Designing a minibinder against a RimJ/RimL acetyltransferase

The target is a RimJ/RimL family protein N-acetyltransferase from Actinomycetes: MIIVRPVSLDDADVLLEWRNDPATRAASLSTQPVDRDAHVEWLMRAIADPRRTLYIGELEGTAIGTIRFDAESDTDVEVSLTVAPRQRGKRLAGPLLKAGLALFSGDAAQNQRITARIREENAASRALFTSAGFVELGSADGVLTYALPPREVRTEAPS

The starting design is an 83-residue minibinder: MSKGDFEIKVTLSIPKDSADYLLKLIRLFMKQIEKSKSDKQAERYVEDIENAVKKHGPGDLLYELTVKKLKSGKFKAKLKRIN

Every structure and binding outcome described here is computed rather than measured.

The site combines the target's P6 to D10 stretch, its helix from R36 to A48, and the residues just beyond. The binder's first helix offers K24 to target D10 and lays L25, L28 and F29 against target M44. Its second helix pairs D48 with target R45 and extends K55 to the target's backbone. Each variant mutates the best binder so far, called the reference, and is compared with it.

Variant K24R+Q32E behaves as a much improved binder in the prediction. Arginine keeps the salt bridge to target D10, while glutamate rests against target V40 and M44, where glutamine only grazed the helix. Binder Y21 gains contacts with target P6 and V7, and binder L25 and L28 leave target M44. This suggests a shift in seating, though neither mutation can be credited alone. The variant becomes the reference.

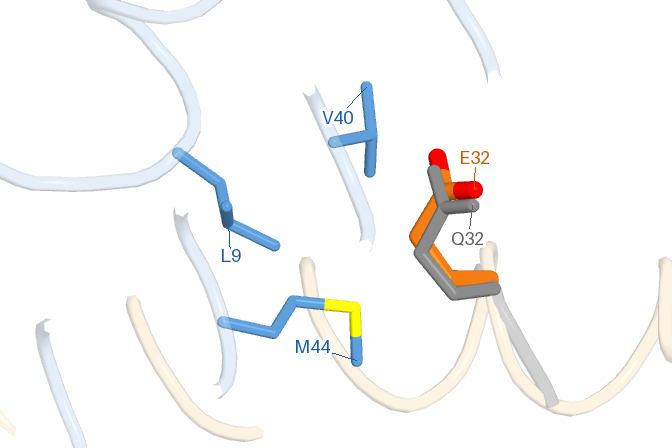
Q32E near target L9, V40 and M44, with the old binder overlaid on the new pose, the old side chain gray, the new one orange and target residues blue. These views use one predicted model apiece and draw its polar contacts as dashes; only those that persist from model to model count as bonds in the text.

With Y21W+E32Q in place, predicted binding is far worse. Tryptophan loses tyrosine's contact with target P6 and its hydrogen bond to the V7 backbone, and merely brushes target I47. Glutamine gives up the packing against target V40 and M44. Either loss could matter.

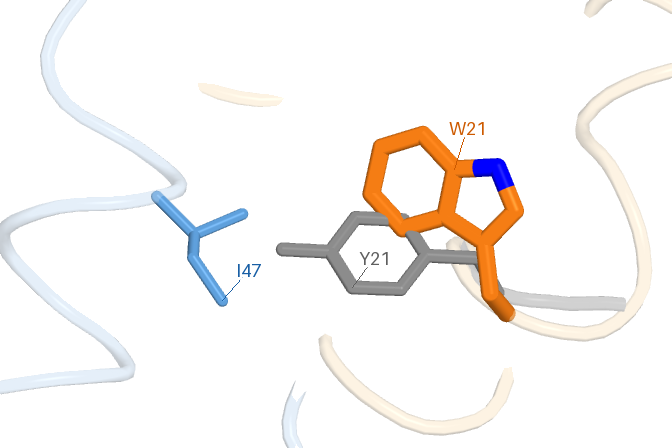
Y21W near target I47, with the old binder overlaid on the new pose.

According to the model, R27K+M30L sharply decreases binding. Neither position holds a steady target contact before or after. Binder F29 loses its packing with target I47, and binder D48 with target R45, but the contacts do not explain why.

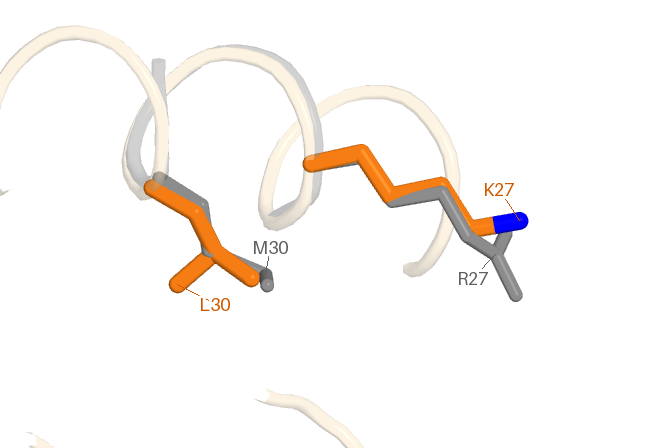
R27K+M30L, with no target residue near enough to draw.

Next is L28E+S36A, and modelled binding holds about steady. Glutamate keeps leucine's contact with target L9 and adds hydrogen bonds to target S8 and the L9 backbone. It also sits near the negative target D10, which may cancel the gain. Binder position 36, in a loop, has no stable contact either way. The reference stays.

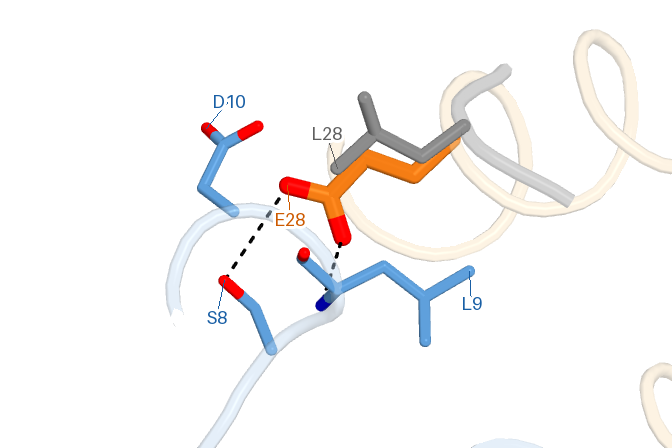
L28E beside target S8, L9 and D10.

Adding L25Q+R27P is expected to make binding tighter. Leucine lay against target S8 and I47, whereas glutamine hydrogen-bonds to S8 and the L9 backbone, so an amide plausibly suits this polar edge. Position 27 has no steady contact as arginine or proline, though proline could reshape its helix. Binder Q41 and Y45 also gain hydrogen bonds to target E41. Both mutations enter the reference.

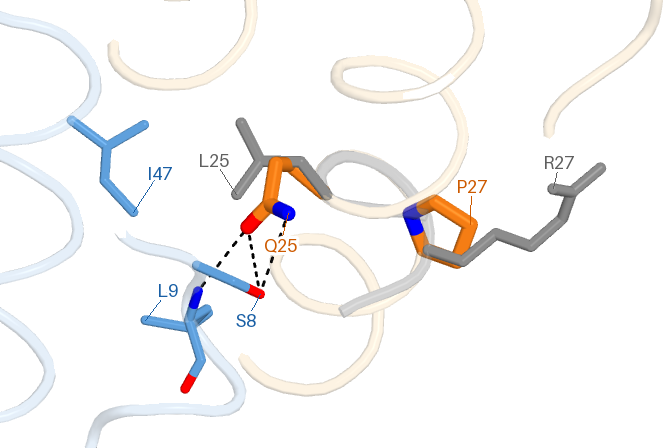
L25Q+R27P with target S8, L9 and I47.

The predicted interface of R24H+N51D is worse than that of the reference. Histidine, shorter and mostly neutral, reduces the salt bridge with target D10 to a hydrogen bond, a likely cost. Aspartate touches target A48 just as asparagine did. Binder Q25 trades its bond to target S8 for one to the V7 backbone.

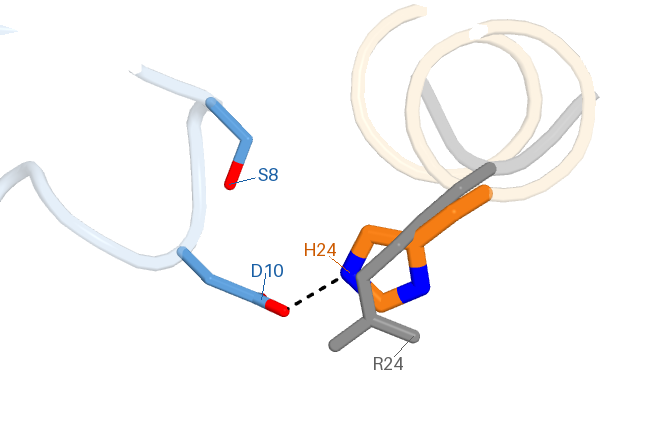
R24H beside target S8 and D10.

Variant L28V+N51F behaves as a badly compromised binder in the model. The original leucine meets target L9 and D10, and the asparagine meets target A48. Valine is shorter and less suited to helices, and phenylalanine is much bulkier, but the variant cannot be placed reliably, so its contacts are unknown.

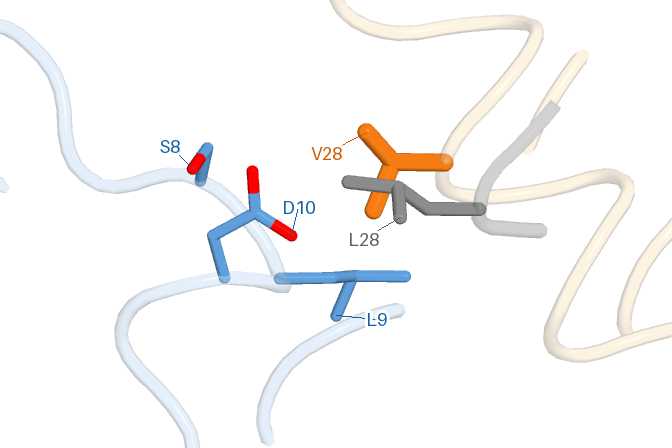
L28V with target S8, L9 and D10.

With R24K+Q25I in place, the binder is predicted to hold the target far less well. Lysine hardly reaches target D10, although it formed a salt bridge there in the starting design. Isoleucine still touches target S8, but its hydrocarbon side chain cannot make glutamine's hydrogen bonds. The weakened polar pairing probably explains the drop.

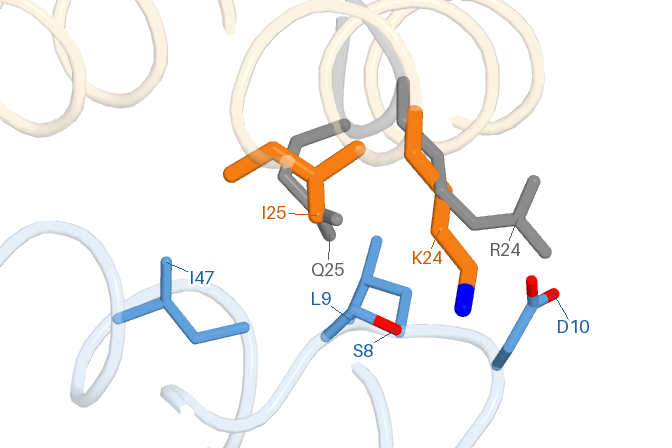
R24K+Q25I with target S8, L9, D10 and I47.

The model indicates that L28F+K55Q greatly decreases binding. Lysine donated hydrogen bonds to the backbone of target I47, D49 and R52, while the shorter, uncharged glutamine retains only a contact with P50. Phenylalanine meets target S8 and D10 instead of L9 and D10, and binder Y21 moves from target P6 and V7 to I47. Losing the lysine's anchorage is a plausible cause, though not an isolated one.

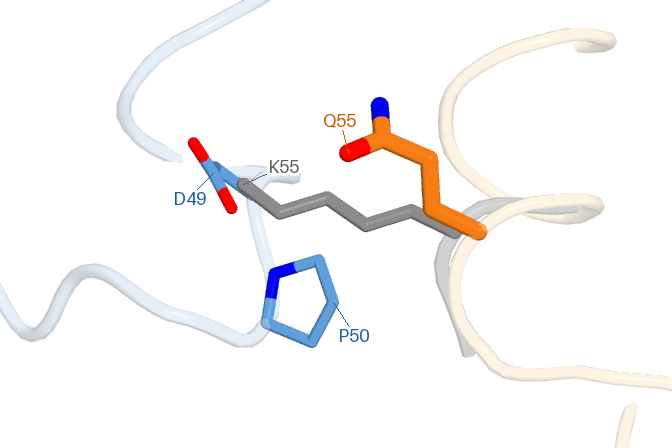
K55Q near target D49 and P50, with the old binder overlaid on the new pose.

Next comes R24H+D48V, and computed binding drops steeply. This time histidine has no lasting target contact, and valine lies against target M44 and R45 with no charge to offer. The salt bridges to target D10 and R45 are both gone, and nonpolar contact apparently cannot replace them.

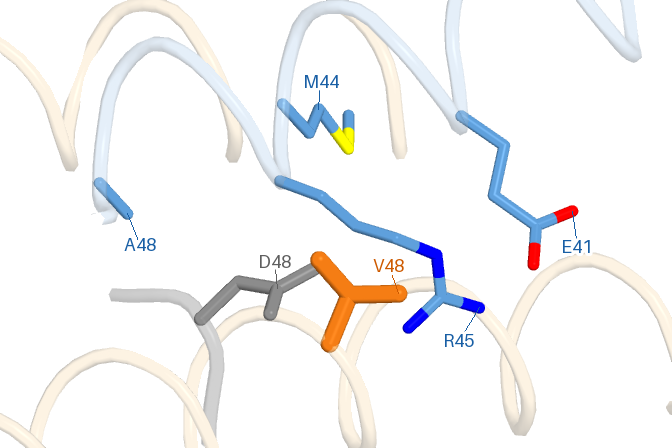
D48V with target E41, M44, R45 and A48.

Adding L28Q+V53A is expected to make binding much weaker. Glutamine keeps leucine's contact with target L9 and forms hydrogen bonds to its backbone and to target D10. Binder position 53 stays off the interface. Binder Q25 loses its bond to target S8, and alanine might loosen the binder's own packing, but the contacts leave so large a fall unexplained.

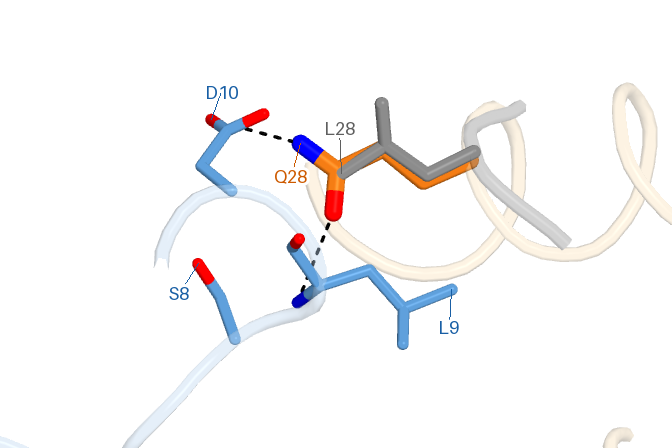
L28Q beside target S8, L9 and D10.

For R24F+L28Y, the modelled interface is far poorer than the reference's. Phenylalanine forfeits the salt bridge to target D10 and finds no steady partner, while tyrosine exchanges leucine's contact with target L9 for S8. Hydrogen bonds to target S8 and E41 also vanish, suggesting that the rings disturb how both helices sit.

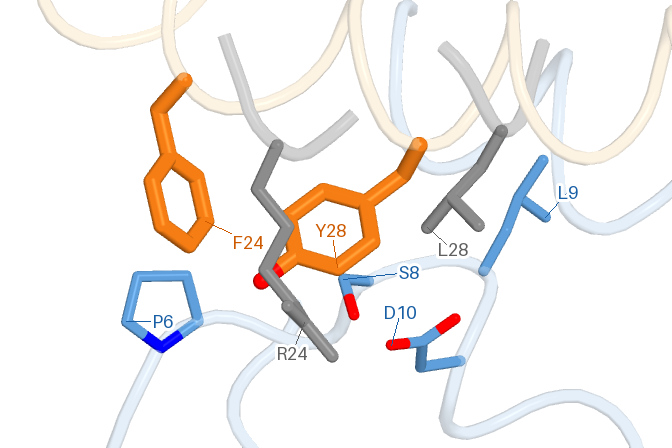
R24F+L28Y with target P6, S8, L9 and D10.

Variant F29Y+E32D is predicted to be a severely compromised binder. In the reference, phenylalanine nestles among target L9, M44 and I47, and glutamate reaches target V40 and M44. A hydroxyl may be unwelcome in that greasy patch, and aspartate may be too short, but there is no dependable pose to confirm either idea.

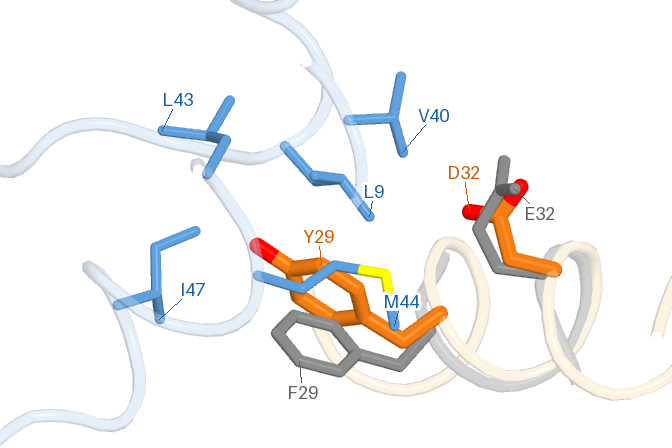
F29Y+E32D overlaid on the reference pose, with target L9, V40, L43, M44 and I47.

With Q25R+Y45E in place, computed binding is far worse. The variant's placement is uncertain, so only the old contacts offer clues. Arginine may not fit where glutamine bonded to target S8 and L9, and glutamate would bring a like charge toward target E41, the tyrosine's former partner.

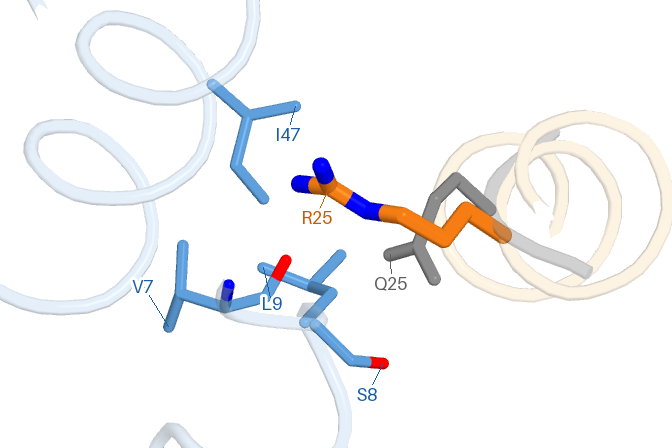
Q25R overlaid on the reference pose, with target V7, S8, L9 and I47.

According to the model, Y45F+E47Q strongly decreases binding. Phenylalanine preserves the ring's packing against target E41 and M44 but loses the hydrogen bond to E41. Binder position 47 has no stable contact in either form. This points to the missing hydroxyl, although removing a charge could also contribute.

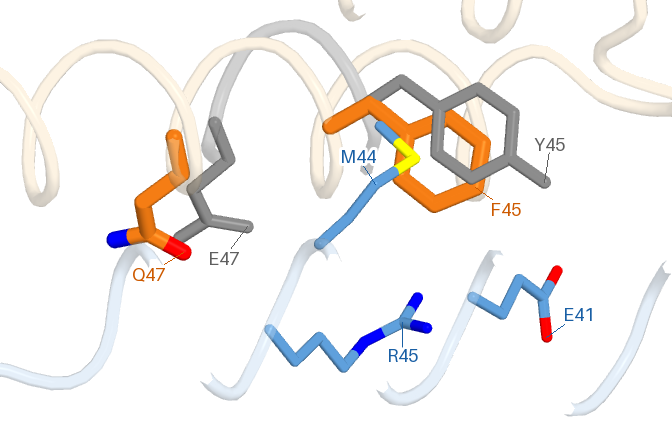
Y45F+E47Q with target E41, M44 and R45.

The best design carries K24R+L25Q+R27P+Q32E and is predicted to bind far better than the start, with a confidently modelled interface: MSKGDFEIKVTLSIPKDSADYLLRQIPLFMKEIEKSKSDKQAERYVEDIENAVKKHGPGDLLYELTVKKLKSGKFKAKLKRIN

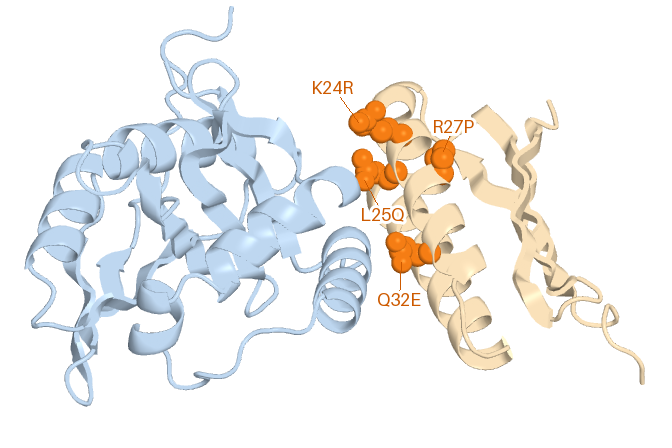
The final complex, with the target pale blue, the binder pale orange and side chains that differ from the start as orange spheres.

The predictions favor a nonpolar center ringed by polar partners. On the binder's first helix, F29 covers target L9, M44 and I47, flanked by L28 and the long side chain of E32. Along the target's P6 to D10 stretch, they favor binder Y21 and Q25 for hydrogen bonds and R24 for a salt bridge. On the second helix, they favor a hydroxyl-bearing ring at 45 for target E41, an acid at 48 for target R45, and lysine at 55 for the target's backbone.

The changes to avoid appear to be those that remove these charges and hydrogen bonds, or put aromatic rings at binder positions 24 and 28, though 28 seems to tolerate glutamate. Because the mutations come in pairs, each single-residue preference remains an inference, and even mild changes away from the interface can cost predicted binding.